# Substitutions in a nanobody against a gammaproteobacterial tetratricopeptide repeat protein

Target, a tetratricopeptide repeat protein from Gammaproteobacteria (possibly a single domain): VEIAHFYCVLALQAMGSDDLDRVMSLLKRADAADKQCARVSIMFGRIYMAQNDYAKAAESLQRVLSQDKELVSETLPMLQECYTHLPE

Starting nanobody (VHH): EVQLVESGGGQVETGGSLRLSCQASGSLFTILKVAWFRQRPGKEREFVATIDFLMDIITYGSSVKGRFTISRDNAKSTVYLQMNSLKPEDTAVYYCYAKQLGTSSWGQGTQVTVSS

The site was almost entirely helical, mixing hydrophobic target residues such as Leu12, Met15, Leu20, Ile47 and Met49 with charged ones such as Asp18, Asp21, Arg39 and Arg46. Every structure and binding outcome here was computed, and none was tested by experiment.

Numbering runs sequentially along each chain rather than by an antibody scheme, and residues belong to the nanobody unless assigned to the target. Each trial was made from the current lead and compared with it. The first lead was the starting design, which could not be placed reliably on the target.

## Trial 1: Phe29 to Asn, Gly102 to Asn

Phe29 to Asn in CDR1, with Gly102 to Asn in CDR3, was predicted to bind worse. Small polar amides replaced an aromatic ring and a flexible glycine. Neither design had a dependable pose, so contacts could not explain the loss, and the starting design stayed.

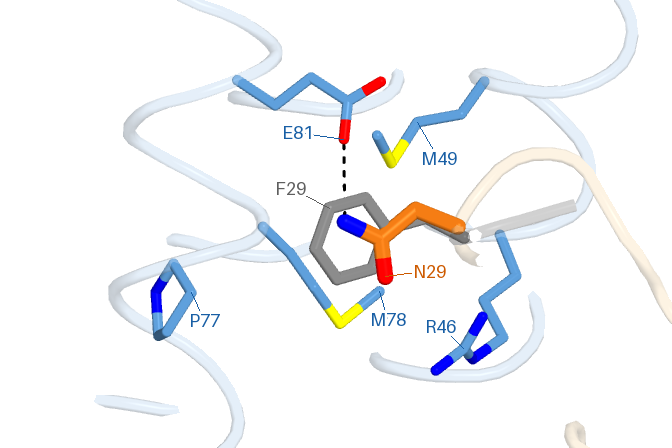
Phe29 to Asn near target Arg46, Met49 and Met78, with the old side chain gray, the new one orange and target residues blue. Only one of the repeated predictions is pictured each time, with dashes for its possible hydrogen bonds; the discussion ignores those that don't recur across predictions.

## Trial 2: Thr30 to Ser, Leu32 to Thr, Ile57 to Leu

Predicted binding was reduced by Thr30 to Ser and Leu32 to Thr in CDR1, together with Ile57 to Leu in CDR2. The CDR1 changes trimmed away nonpolar surface, but the placement remained too uncertain to show whether that mattered. None was kept.

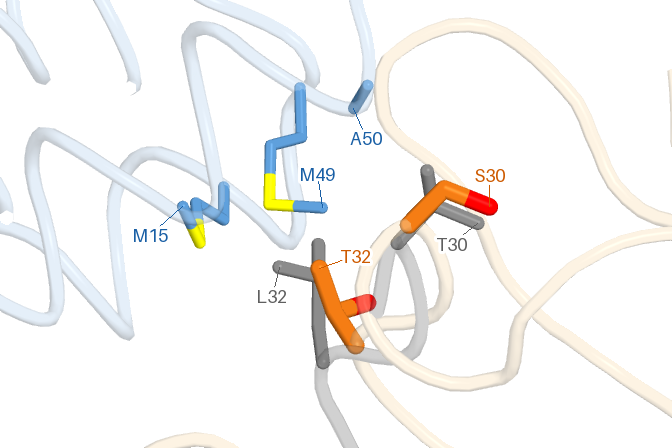
Thr30 to Ser and Leu32 to Thr, with target Met15, Met49 and Ala50.

## Trial 3: Leu101 to Tyr, Gly102 to Arg

Leu101 to Tyr and Gly102 to Arg, both in CDR3, gave a large predicted gain. A defined pose appeared, with Tyr101 lying against target Leu20, Ile47, Ala50 and Gln51 and hydrogen bonding to target Asp21. Tyrosine's broad ring and hydroxyl suit a hydrophobic patch with a polar rim. Arg102 made no persistent contact, which suggested a larger role for Tyr101, although the two were not separated. This became the current lead.

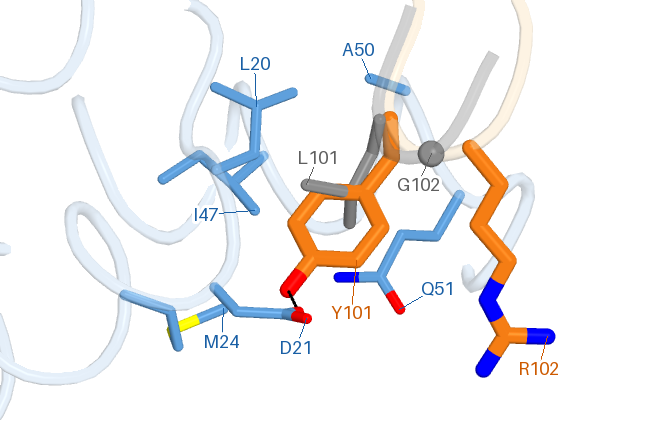
Leu101 to Tyr and Gly102 to Arg near target Leu20, Asp21 and Ile47, with the old binder laid onto the new pose.

## Trial 4: Leu32 to Phe, Tyr101 to Leu

Leu32 to Phe with Tyr101 to Leu was computed to be unfavorable. Leu101 still touched target Leu20, Ile47 and Ala50, but lost target Gln51 and the hydrogen bond to target Asp21. Phe32 kept target Arg46 and Ile47, trading target Leu20 and Ala50 for Met15.

The pose shifted, and Lys99 replaced Lys33 in a salt bridge with target Asp18. Either substitution could have driven the rearrangement, and both were dropped.

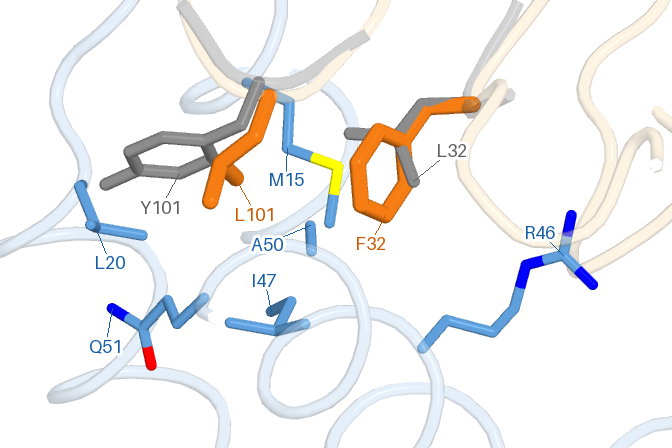
Tyr101 to Leu and Leu32 to Phe near target Met15, Leu20 and Ile47, with the old binder laid onto the new pose.

## Trial 5: Leu32 to Tyr, Phe53 to Tyr

With Leu32 to Tyr and the CDR2 substitution Phe53 to Tyr, the design was predicted to bind much worse. It no longer had a reliable pose. Leu32 had nestled among target Leu20, Arg46, Ile47 and Ala50, while Phe53 had rested on target Arg46. A bulky, polar-tipped ring may have fitted poorly at 32, but the extra hydroxyl at 53 could also have contributed. The lead was retained.

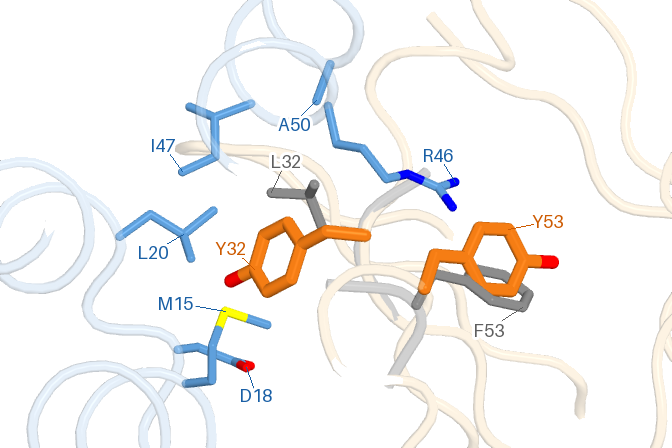
Leu32 to Tyr and Phe53 to Tyr near target Leu20, Arg46 and Ile47, with the variant laid onto the earlier pose.

## Trial 6: Leu54 to His, Lys99 to Phe

A large predicted loss followed Leu54 to His in CDR2 and Lys99 to Phe in CDR3. The modelled placement became uncertain. Leu54 had contacted target Met15, Met43 and Ile47, a greasy surface that probably suited polar histidine less well. Lys99 had lain against target Asp18 and Leu20, and phenylalanine removed a positive charge beside that acid. Both were discarded.

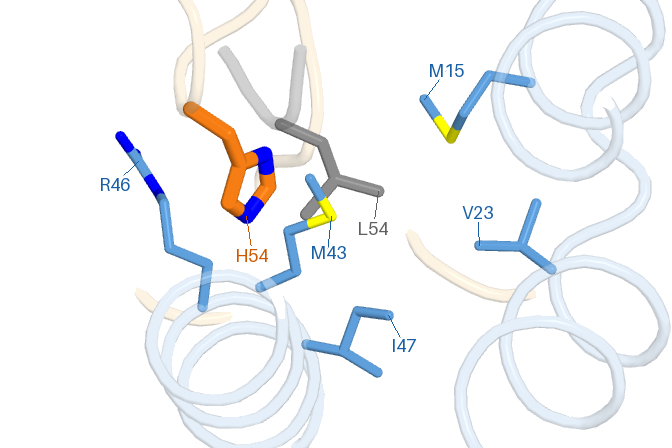
Leu54 to His near target Met15, Met43 and Ile47, with the variant laid onto the earlier pose.

## Trial 7: Phe29 to Ile, Tyr101 to Gln

Phe29 to Ile plus Tyr101 to Gln was predicted to be very harmful. No trustworthy pose remained. Phe29 had covered target Met49, Pro77, Met78 and Glu81, a spread that isoleucine might not span. Glutamine could still hydrogen bond, but lacked the ring that Tyr101 had laid on target Leu20 and Ile47. The two effects could not be separated, and the lead stood.

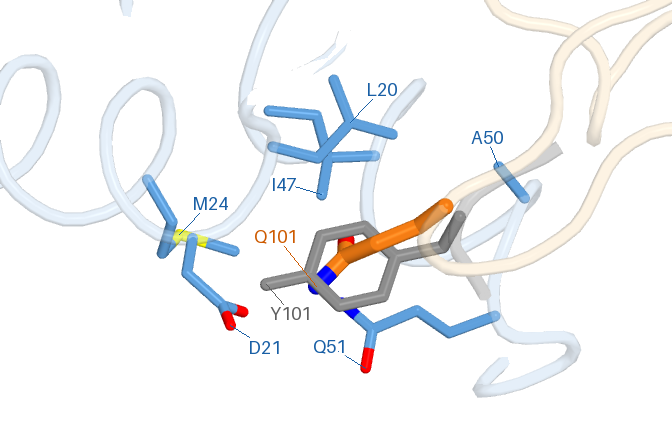
Tyr101 to Gln near target Leu20, Asp21 and Ile47, with the variant laid onto the earlier pose.

## Trial 8: Phe53 to Thr, Leu54 to Val

Predicted binding fell sharply with Phe53 to Thr and Leu54 to Val. The variant could not be positioned with confidence. Both new side chains were shorter and branched near the backbone, so they may have fallen short of target Arg46 and of target Met15, Met43 and Ile47, respectively. Neither was carried forward.

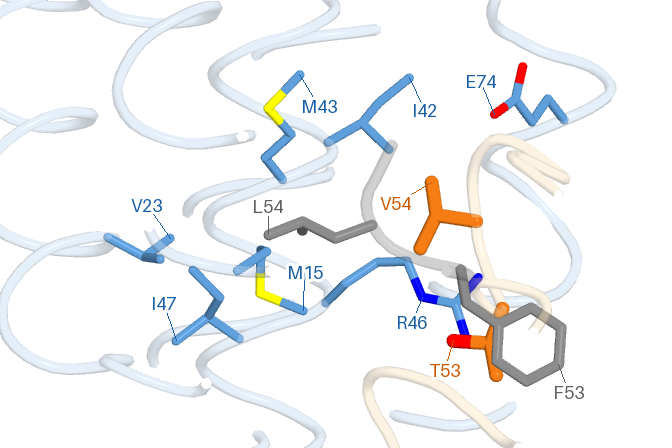
Leu54 to Val and Phe53 to Thr near target Met43, Arg46 and Ile47, with the variant laid onto the earlier pose.

## Trial 9: Phe53 to Gln, Tyr101 to Phe

The combination of Phe53 to Gln and Tyr101 to Phe was predicted to bind worse. Phe101 preserved the tyrosine's packing but had no hydroxyl for target Asp21. Gln53 exchanged ring contact with target Arg46 for a backbone hydrogen bond, and Tyr97 lost its hydrogen bond to target Asp18. The surviving pose suggested that a ring at 101 did useful work alone, while the loss could have come from either position. The lead did not change.

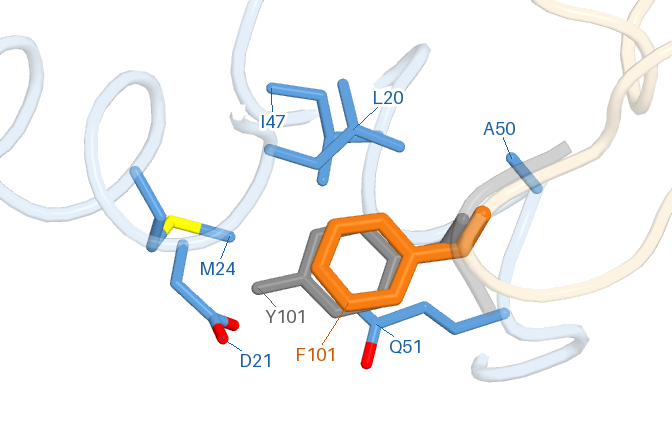
Tyr101 to Phe, with target Leu20, Asp21, Ile47 and Gln51.

## Trial 10: Phe29 to Tyr, Thr30 to Val, Ile57 to Val

Phe29 to Tyr, Thr30 to Val and Ile57 to Val together improved predicted binding. Tyr29 stayed on target Met49, Pro77 and Met78, lost target Glu81 and gained a backbone hydrogen bond to target Arg46. Val30 met target Met49 as threonine had, with a methyl replacing the hydroxyl, plausibly a better match for methionine. Val57 remained on target Leu12.

Elsewhere, Leu54 reached target Arg46, and Tyr101 added a hydrogen bond to the backbone of target Leu20. No single substitution could be credited, and all three entered the current lead.

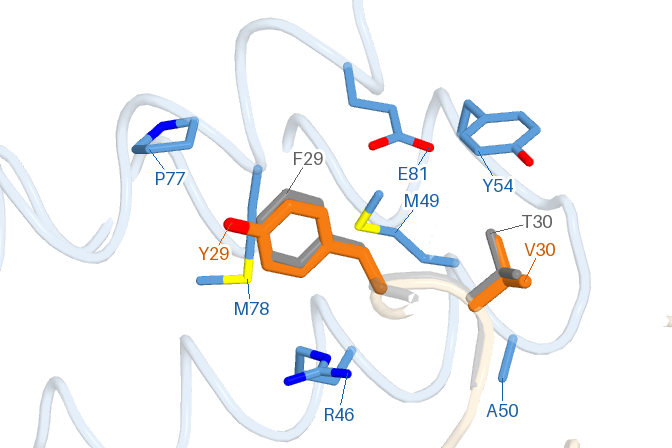
Phe29 to Tyr and Thr30 to Val, with target Arg46, Met49, Pro77 and Met78.

## Trial 11: Met55 to Leu, Tyr101 to Leu

Met55 to Leu in CDR2, paired with Tyr101 to Leu, was computed to be strongly unfavorable. The pose became unreliable. Met55 had touched target Leu12 and Met43, and leucine preserved its hydrophobic character. Leu101 was the more drastic change, removing the ring and the hydroxyl from a residue that had bonded to target Asp21 and the target Leu20 backbone. The pair was set aside.

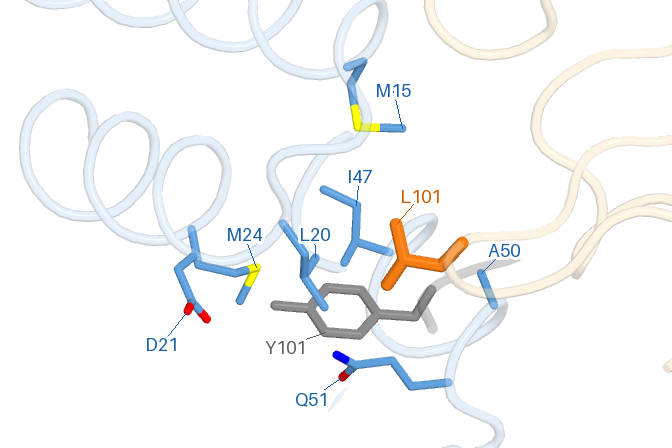
Tyr101 to Leu, with target Leu20, Asp21, Ile47 and Gln51.

## Trial 12: Val30 to Thr, Met55 to Leu, Thr103 to Gly

Val30 to Thr, Met55 to Leu and the CDR3 substitution Thr103 to Gly produced a large predicted loss. Thr30 only grazed target Met49, Ala50 and Tyr54, whereas Leu55 kept methionine's contacts with target Leu12 and Met43. Position 103 made no lasting contact in either form.

Tyr101 gained a hydrogen bond to target Gln51 but lost those to target Asp21 and the target Leu20 backbone, and Leu32 left target Arg46. Weaker packing at 30 or a looser CDR3 might have been responsible. All three were rejected.

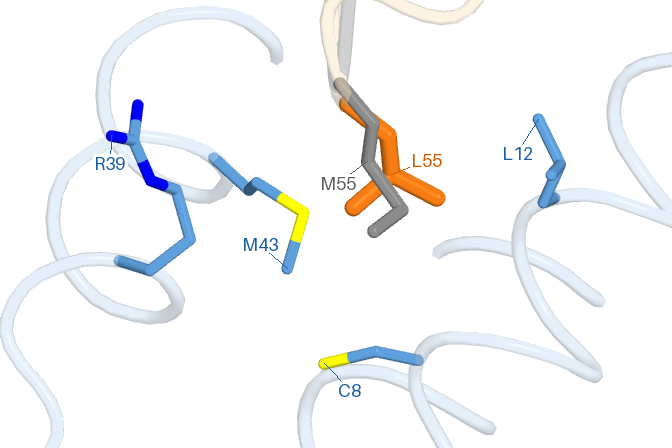
Met55 to Leu, with target Cys8, Leu12, Arg39 and Met43.

## Trial 13: Tyr101 to Leu, Thr103 to Gly

The design carrying Tyr101 to Leu and Thr103 to Gly was predicted to bind far worse. It had no well-defined placement. Thr103 had not engaged the target consistently, so losing the tyrosine's packing and hydrogen bonds was the more direct explanation, although glycine could also have destabilized the loop. The current lead remained.

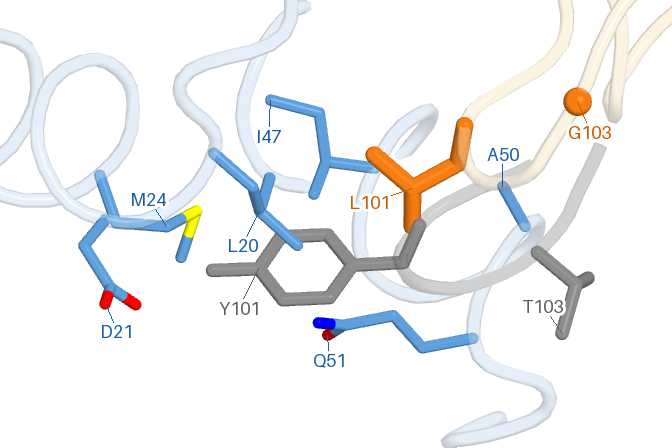
Tyr101 to Leu and Thr103 to Gly, with target Leu20, Asp21 and Ile47.

## Trial 14: Leu28 to Pro, Met55 to Leu

Leu28 to Pro in CDR1, with Met55 to Leu, was predicted to be helpful. Leu55 kept target Leu12 and exchanged target Met43 for His5 and Cys8. Pro28 had no consistent contact, and the backbone hydrogen bonds from positions 28 and 31 to target Arg46 disappeared. Tyr29 gained target Glu81 and Val30 gained target Ala50, while Leu32 moved from target Leu20 and Ala50 toward Met15.

Proline restricts the backbone and may have reseated CDR1. Leu55 had also appeared in two unfavorable combinations, so the gain could be assigned only to the pair. Both joined the current lead.

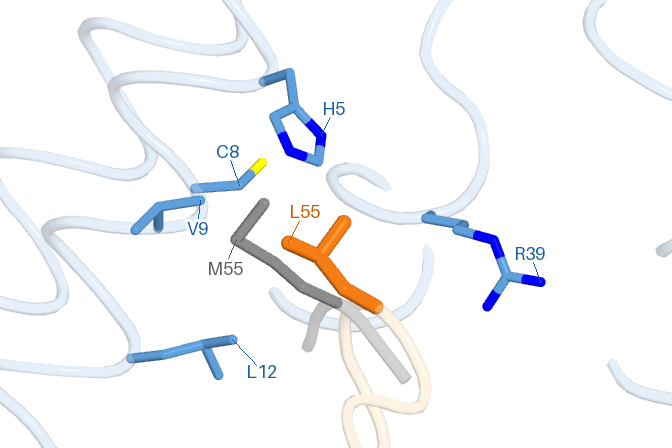
Met55 to Leu near target His5, Cys8 and Leu12, with the old binder laid onto the new pose.

## Trial 15: Lys33 to Leu, Tyr101 to Leu

Predicted binding was greatly reduced by Lys33 to Leu in CDR1 and Tyr101 to Leu. Lys33 had only brushed target Met15 and Gly16, and Leu33 found no stable partner. Leu101 retained target Leu20 but lost the hydrogen bond to its backbone, along with target Ile47 and Gln51. Leu55 picked up target Val9, while Leu54 left target Arg39. The shrunken contact at 101 seemed the likelier cause, and neither substitution was kept.

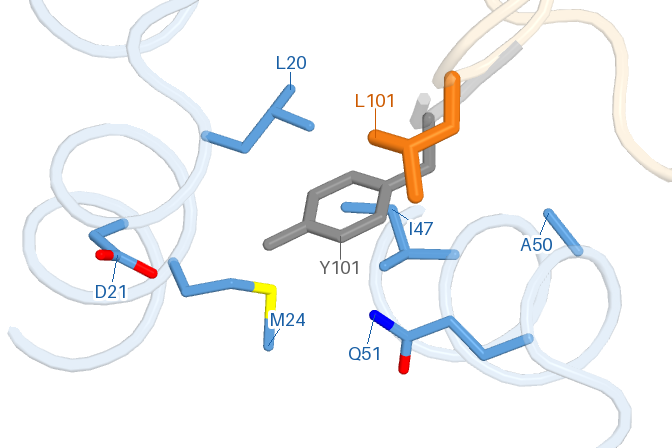
Tyr101 to Leu, with target Leu20, Ile47 and Gln51.

## Trial 16: Tyr29 to Val, Tyr101 to Val

Tyr29 to Val with Tyr101 to Val was predicted to be severely harmful. A credible pose was no longer found. Valine was probably too small to replace either the ring across target Met49, Pro77, Met78 and Glu81 or the one against target Leu20, Ile47 and Gln51. The lead was unchanged.

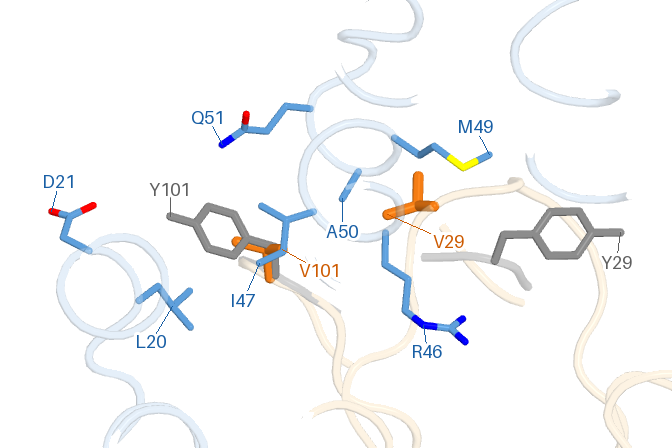
Tyr101 to Val and Tyr29 to Val near target Leu20, Ile47 and Met49, with the variant laid onto the earlier pose.

## The final design

The best design overall came from trial 14: EVQLVESGGGQVETGGSLRLSCQASGSPYVILKVAWFRQRPGKEREFVATIDFLLDVITYGSSVKGRFTISRDNAKSTVYLQMNSLKPEDTAVYYCYAKQYRTSSWGQGTQVTVSS

It carried Leu28 to Pro, Phe29 to Tyr, Thr30 to Val, Met55 to Leu, Ile57 to Val, Leu101 to Tyr and Gly102 to Arg. It was predicted to bind far better than the start, with a confidently modelled interface.

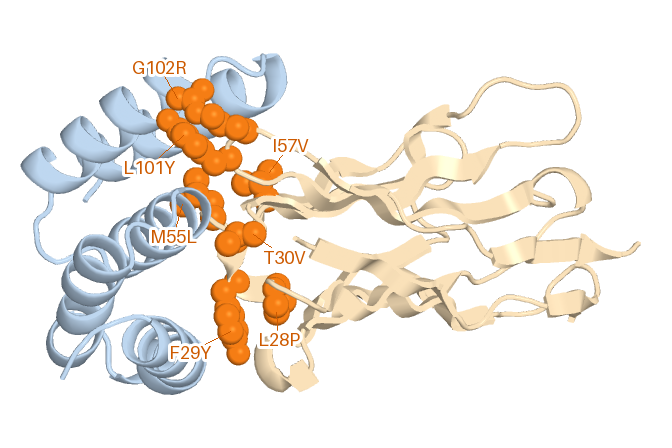
The final complex, with the target pale blue, the binder pale orange and side chains differing from the start as orange spheres.

## What the predictions favored for this target

The predictions favored aromatic rings in two places. Tyr101 covered target Leu20, Ile47 and Gln51 and hydrogen bonded to the target Leu20 backbone, while Tyr29 spanned target Met49, Pro77, Met78 and Glu81. Every variant replacing Tyr101 had reduced predicted binding, as did every one removing the ring at 29, though always alongside another substitution.

Mostly aliphatic side chains carried the remaining packing. Val30 sat on target Met49 and Ala50, and Leu32 on target Met15, Met43 and Arg46. Leu54 lay among target Cys8, Leu12, Leu27, Arg39, Val40 and Met43, with Leu55 and Val57 also on target Leu12. Phe53 supplied a ring against target Arg46, and Pro28 may have helped through loop shape.

Complementary charges completed the modelled interface. Asp56 paired with target Arg39, Lys99 with target Asp18, and Arg102 with target Asp21. Framework Arg72 paired with target Glu74, although it also lay near the like charges of target Arg39 and Arg46.

Within the limits of combined substitutions, the predictions argued against non-aromatic residues at 29 and 101, aromatic or polar ones at 32, shorter or polar ones at 54, replacing Phe53 or Lys99, and glycine at 103.